Mutating a minibinder against a CSD domain-containing protein

The target is a CSD domain-containing protein from Gammaproteobacteria.

Target sequence: MASGKVKWFNNAKGFGFLIADGKEMGDIFAHYSQIVGEGYKSLKANDRVLFDIIEGPKGPHACSIRSEANATQATGAQAHTQQDTVKA

Starting binder sequence: DDEDIDEKNLTINEFLRFLHRFDNRAEAIAANRESASEEDFRRLRRRFRRADRFFSKLRRKYENSEIEEERKIFLIAKGIFMLIRREYLRLMAQ

Predicted starting complex, target first:
């Protein structure tokens, strides 16, 4: 399972690309049929998402795509903590 | 964005990124048709011809691939291409 954000998503045509956190694997293809969960199968640029990556010669693509906000709702806790990272 | 795709090493993801840029241009022309020039339509037609060539290449490589996942991803890309092609043809028929 990977985390990342939506680079862009064309909701009219149902496809777009994701960027995985901390990985240099390029854009990851996303199709609306791979968005799990109830309700609206749409994404917006910069949305935080969780997903699985399938690699191959055709390029990486995502499956089991879900909102990070929806996944974190089940925790019942809100963290105010920011993660400090070393910048290059 | 304005740089070319390496046609010898074309991937499905590269094709889908090209289709996205094409669709954005087509939608921009459609939204402001009164302001579009003949050159805008000529450029769009040229880019569509490139998309069609890319699709043909991917079709030859992946439509009958022995790897089921490759066939599935190609069929998704084909569906997306056919939607964009239909809208392009409507735009050009006006």
């Amino acid at each position: 399972m990977a985390s990342g954000k939506v680079k862009w998503f064309n909701n009219a045509k149902g496809f777009g690309f994701l960027i995985a956190d901390g990985k240099e694997m390029g854009d990851i293809f996303a199709h609306y049929s791979q968005i799990v969960g109830e309700g609206y199968k749409s994404l917006k640029a910069n949305d935080r998402v969780l997903f699985d990556i399938i690699e191959g010669p055709k390029g990486p693509h995502a499956c089991s795509i879900r909102s990070e906000a929806n996944a974190t709702q089940a925790t019942g806790a809100q963290a105010h903590t920011q993660q400090d990272t070393v910048k290059a | 964005d304005d740089e070319d795709i390496d046609e010898k090493n074309l991937t499905i993801n590269e094709f889908l990124r090209f289709l996205h840029r094409f669709d954005n241009r087509a939608e921009a022309i459609a939204a402001n048709r009164e302001s579009a020039s003949e050159e805008d339509f000529r450029r769009l037609r040229r880019r569509f011809r490139r998309a069609d060539r890319f699709f043909s290449k991917l079709r030859r490589k992946y439509e009958n691939s022995e790897i089921e996942e490759e066939r599935k991803i190609f069929l998704i890309a084909k569906g997306i291409f056919m939607l964009i092609r239909r809208e392009y043809l409507r735009l050009m028929a006006q």

Every structure and every verdict on binding here comes from a computed prediction of the interface, not from measurement.

The first candidate combines R17E in binder helix 1 with E69Y in helix 3, and is predicted to be harmful. Glutamate 17 turns a salt bridge with target D27 into a meeting of like charges, while tyrosine 69 loses a hydrogen bond to target H61. Backbone hydrogen bonds to target K58 also disappear. Either mutation could be responsible, and the starting design remains the baseline.

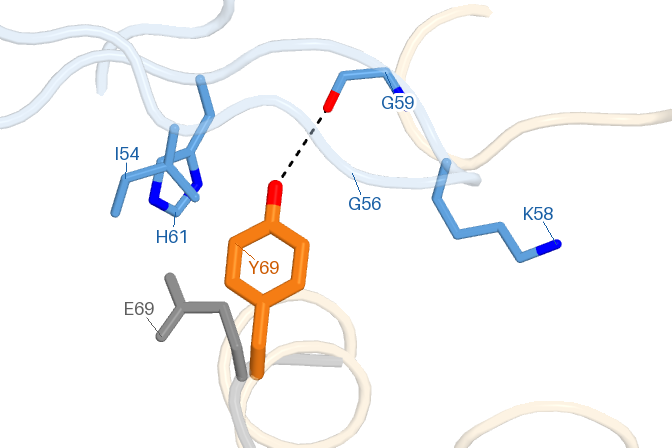
E69Y, with the old side chain gray, the new one orange, and target residues including I54, K58 and H61 blue. Throughout, dashed lines are the polar contacts of just the one model drawn; some don't hold up in repeat predictions, and the text doesn't count them.

With N13Q and L16I in helix 1, the modelled interface deteriorates sharply. Isoleucine keeps leucine's contacts with target F15, F17 and F29. The longer glutamine shifts from target F17 toward F29, and binder residues 12 and 13 lose their backbone bonds to target K58, which may explain the damage.

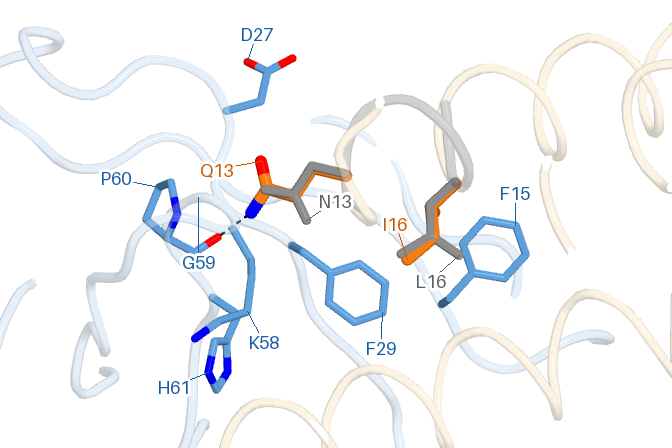
N13Q and L16I near target F15, F29, K58 and P60, with the old binder overlaid on the new pose.

I80N, in helix 3, is predicted to be very harmful. The isoleucine rests against target F15 and F29, whereas the asparagine cannot be placed reliably. A polar amide is probably a poor partner for these aromatic rings.

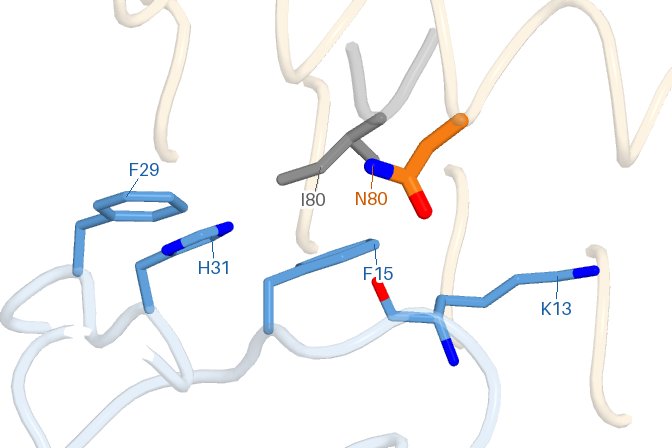
I80N beside target F15, F29 and H31.

E69D improves the modelled interface. The shorter acid retains contact with target I54 and the hydrogen bond to H61, and adds a salt bridge to target K58, which binder T11 and E70 now also touch. Aspartate seems to hold its charge where it can serve both partners. This candidate becomes the baseline.

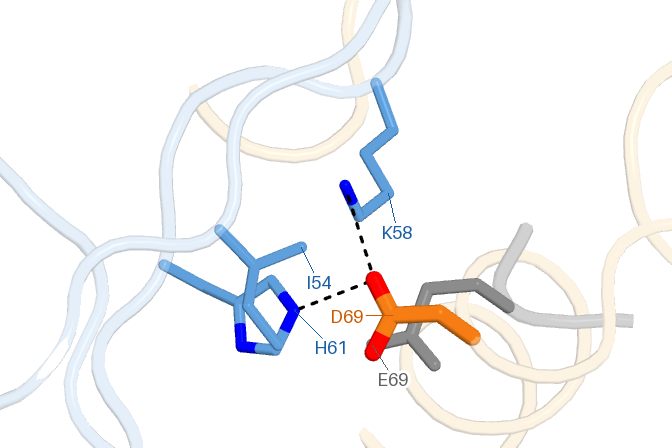
E69D with target I54, K58 and H61.

Pairing the reversal D69E with neighbouring E70K makes the modelled interface deteriorate badly. Residue 69 loses its bonds to target K58 and H61, residue 70 moves from target K58 to P57, and helix 1 loses its backbone bonds to K58. Added positive charge near that lysine may compound the loss of aspartate.

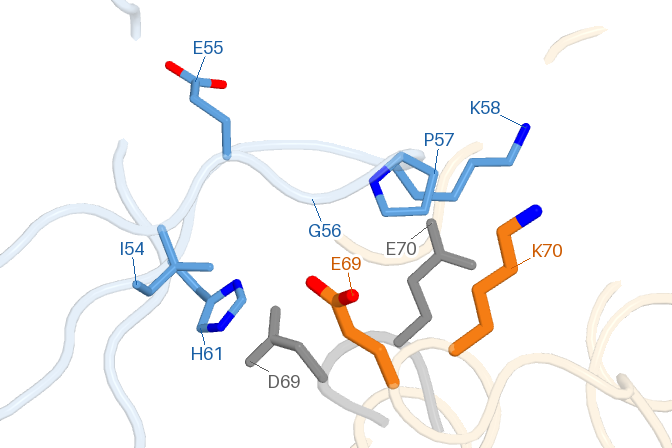
D69E and E70K near target I54, P57, K58 and H61.

R17Y together with I73W is predicted to be harmful. Tyrosine adds hydrogen bonds to target K7, W8 and D27, and the helix 3 tryptophan bonds to target H61. However, binder D69 loses its own bond to H61, while binder L16 and Y62 part from target F15 and K58, respectively. The bulky indole may be displacing useful contacts.

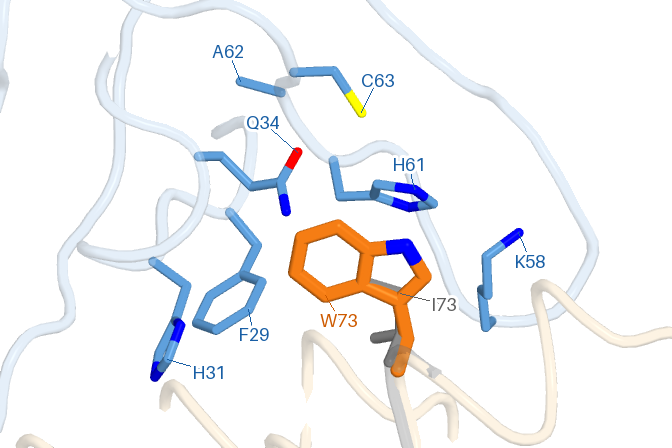
I73W among target F29, Q34, K58 and H61.

The candidate carrying D69N and I80V shows a large deterioration in the model. Neutral asparagine gives up the salt bridge to target K58 and the bond to H61, and the smaller valine reaches target F15 but no longer F29. The polar and hydrophobic losses cannot be weighed separately.

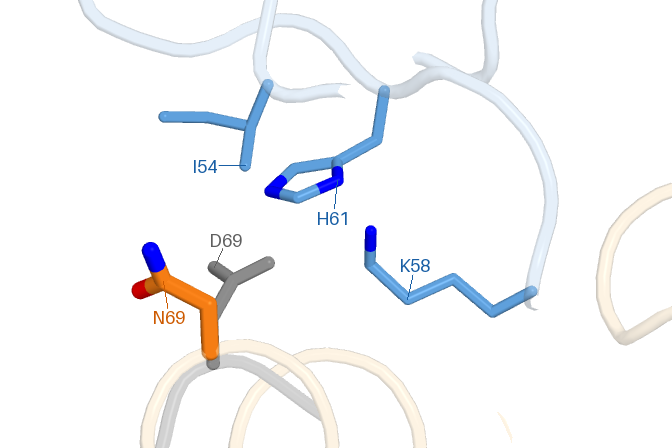
D69N beside target I54, K58 and H61.

N32D with E70D is predicted to be helpful. Binder residue 32 lies in a loop with no persistent target contact before or after. Aspartate 70 stays against target K58 and gains a salt bridge to it, making this the likelier cause, though neither mutation is tested alone. Both enter the baseline.

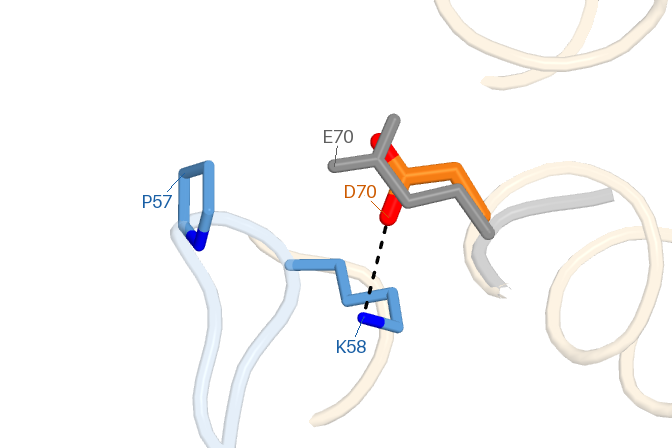
E70D next to target P57 and K58.

Under D69Y and K72F, both in helix 3, the modelled interface deteriorates severely. Tyrosine lies against target I54 and K58 but replaces neither the salt bridge nor the bond to target H61. Residue 72 only grazes target Q34 in either form, so suspicion falls on position 69.

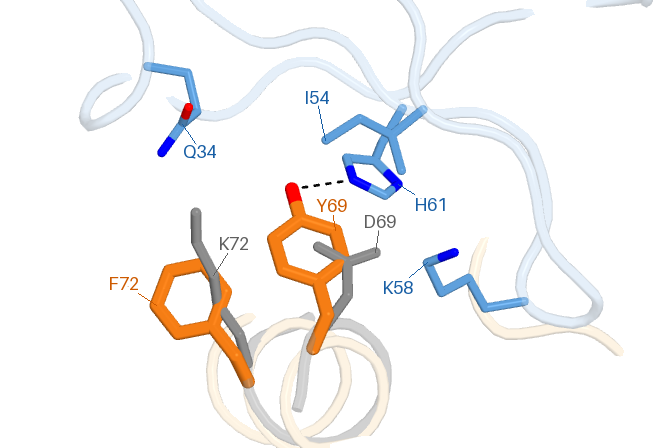
D69Y and K72F with target Q34, I54, K58 and H61.

Y62D, in helix 2, is predicted to be strongly harmful. The tyrosine leans on target K58, and its replacement forms a salt bridge there. Yet binder D69 loses its bridge to that lysine, and binder N13 its backbone bond. Another acid may compete for K58 and pull it out of a favorable arrangement.

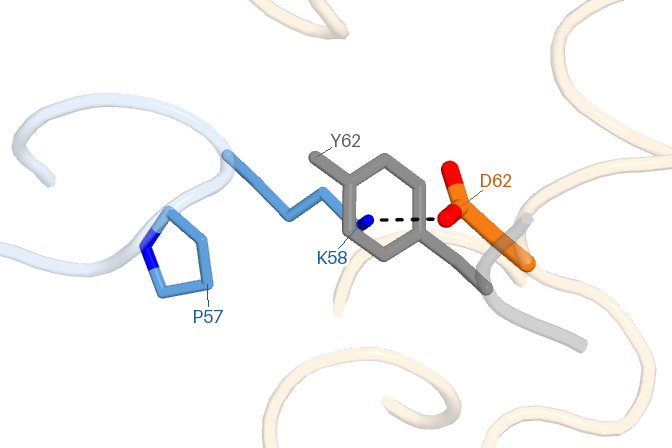
Y62D beside target P57 and K58.

The prediction for I84V is that it is harmless. Both side chains touch target K13 from helix 3, so the extra carbon appears dispensable. The baseline keeps isoleucine.

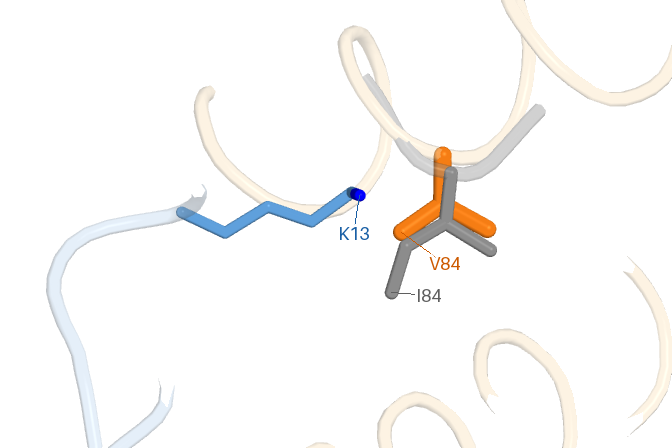
I84V next to target K13.

E87D leaves the modelled interface about as good as before. The shorter acid in helix 3 still forms a salt bridge with target K13, which binder L83 now also contacts. Length seems to matter little here, and the mutation is not carried forward.

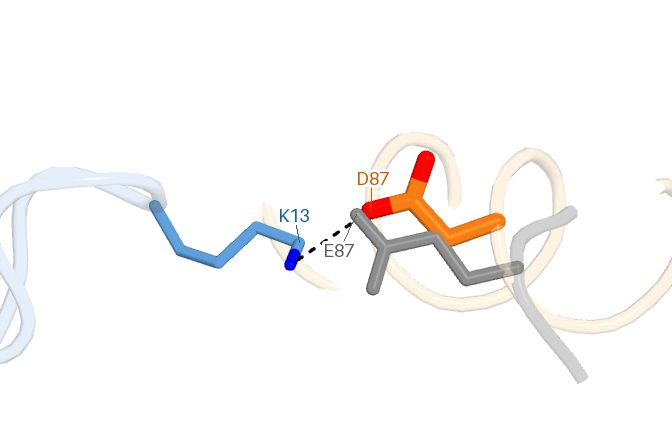
E87D with target K13.

R17Y alone is predicted to be harmless. In this baseline, the arginine's only contact is target F17. Tyrosine keeps it, meets target W8 and hydrogen-bonds to K7 and D27; why these additions bring no gain is unclear. Arginine stays, and the result points to I73W as the likely liability in the earlier pair.

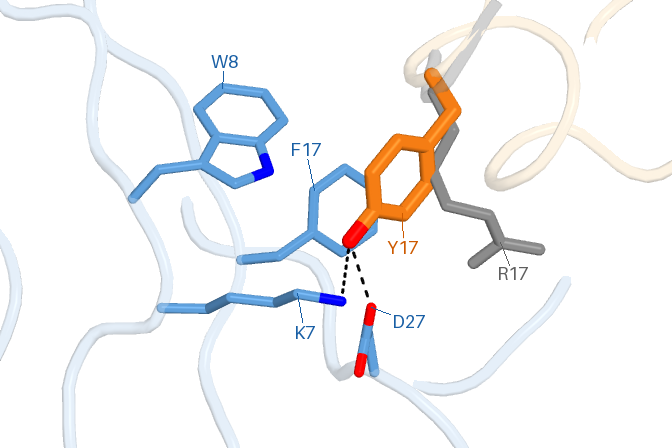
R17Y among target K7, W8, F17 and D27.

D69S causes a steep deterioration of the modelled interface. Serine merely brushes target K58, with no salt bridge and no bond to target H61, and binder D70 and I73 each lose some packing. This single mutation supports the idea that aspartate 69 organizes its surroundings.

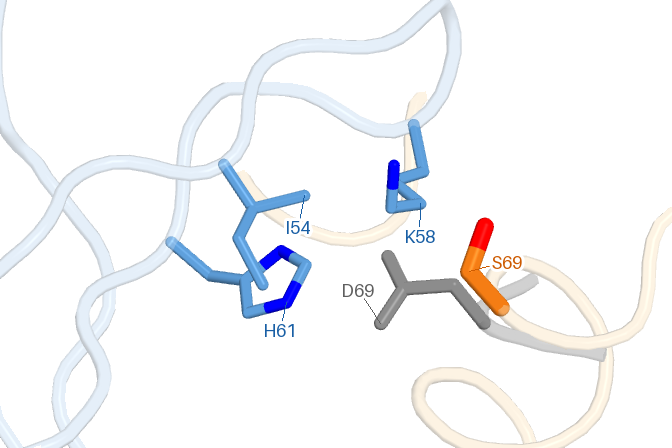
D69S near target I54, K58 and H61.

I80W is predicted to be highly harmful. The model finds no dependable placement for tryptophan where isoleucine meets target F15 and F29. Taken with asparagine and valine, this suggests that the site needs a particular size and shape as well as hydrophobicity.

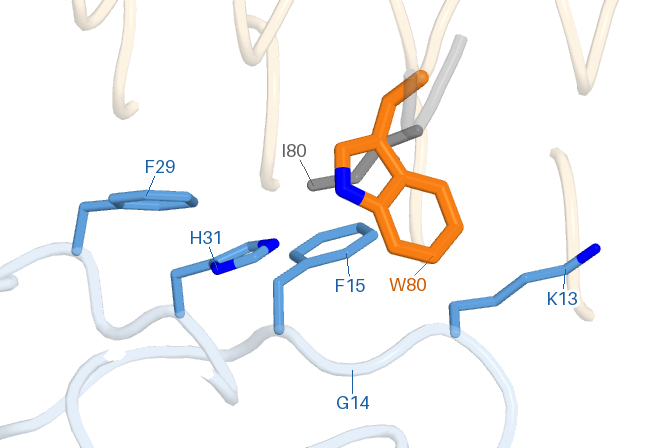
I80W beside target K13, F15, F29 and H31.

With R17Q, the modelled interface improves. Glutamine preserves the contact with target F17 and adds hydrogen bonds to W8 and D27. Its amide can both accept and donate, which may suit the indole and the carboxylate without tyrosine's bulk or glutamate's repulsion. The mutation joins the baseline.

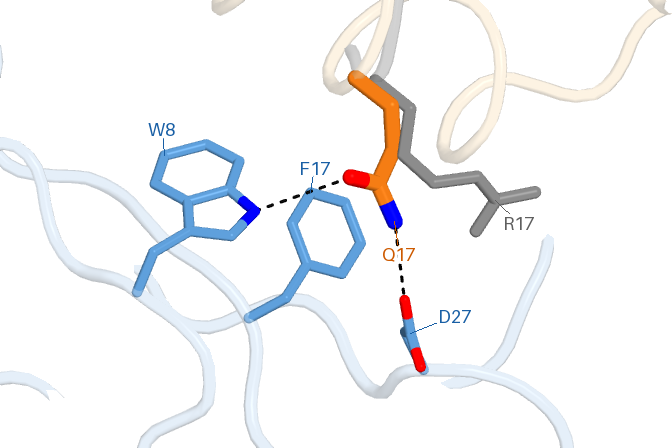
R17Q with target W8, F17 and D27.

N13D is predicted to be very harmful. Aspartate keeps the backbone bond to target K58 but loses the hydrogen bond to the backbone of target P60, presumably because it has no amide to donate to that carbonyl. Binder Q17 also loses its bond to target W8, and binder I80 its contact with target F29.

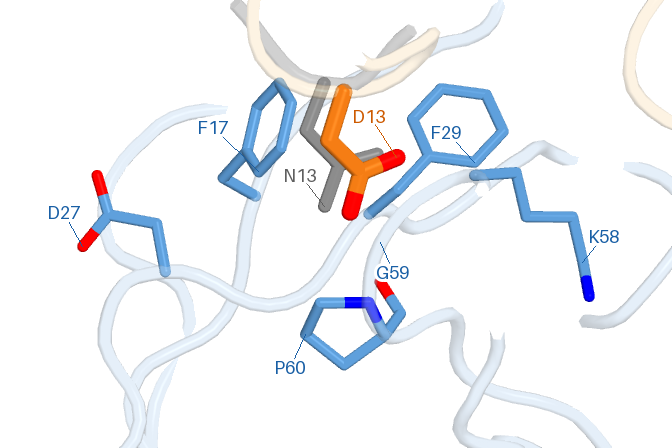
N13D near target F17, K58, G59 and P60.

When H20I is combined with D69Y, the modelled interface deteriorates greatly. Isoleucine in helix 1 keeps contact with target W8 and adds F15. Tyrosine bonds to target H61 this time but cannot form the salt bridge to K58, and binder Q17 and D23 lose their bonds to target W8 and N10. Losing aspartate 69 could account for the result, leaving the effect of H20I uncertain.

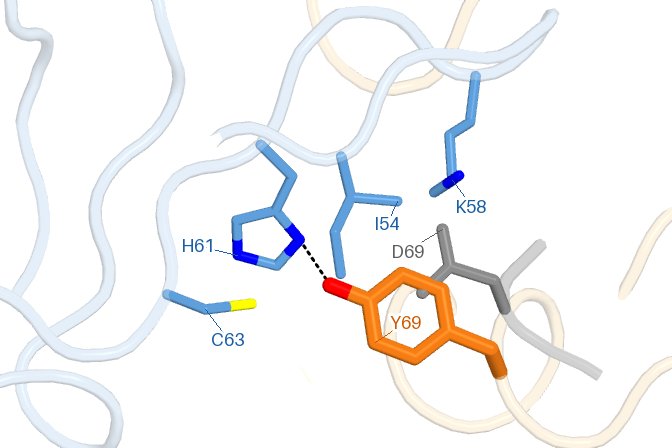
D69Y beside target I54, K58 and H61.

The best design carries R17Q, N32D, E69D and E70D. Its interface is modelled with confidence and is predicted to be far better than the starting one.

Final binder sequence: DDEDIDEKNLTINEFLQFLHRFDNRAEAIAADRESASEEDFRRLRRRFRRADRFFSKLRRKYENSEIEDDRKIFLIAKGIFMLIRREYLRLMAQ

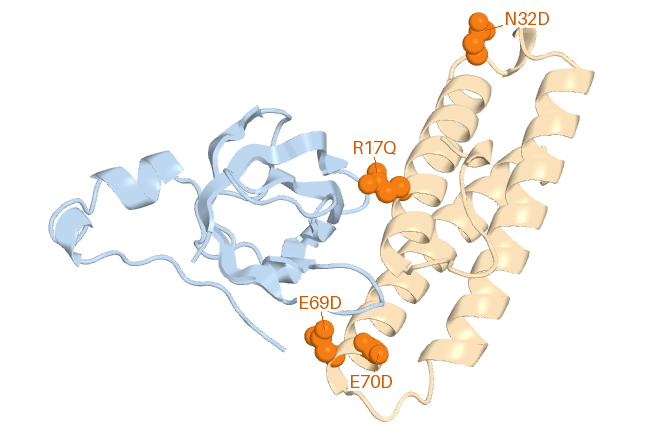
The final complex, with the target pale blue, the binder pale orange and the side chains that differ from the start as orange spheres.

The predictions favor a binder that covers the target's aromatic patch, F15, F17 and F29, with medium-sized aliphatic side chains at binder positions 16, 73, 76 and 80. Isoleucine fares best of the residues tried at 80. Beside this patch they favor two neutral amides: binder N13, bonded to the target backbone at K58 and P60, and binder Q17, linking target W8 and D27.

The two target lysines make different demands in the models. K58 is best served by short acids at binder 69 and 70, with D69 also bonding to target H61 and binder Y62 packed alongside. K13, met by binder D23, E27, I84 and E87, tolerates shorter side chains at 84 or 87.

The predictions argue against replacing binder D69, putting an acid at 13 or 62, or placing asparagine or tryptophan at 80. Less certainly, because the evidence comes from paired mutations, they also disfavor glutamine at 13, an acid at 17, lysine at 70 and tryptophan at 73. A new contact appears worthwhile only when the surrounding bonds survive it.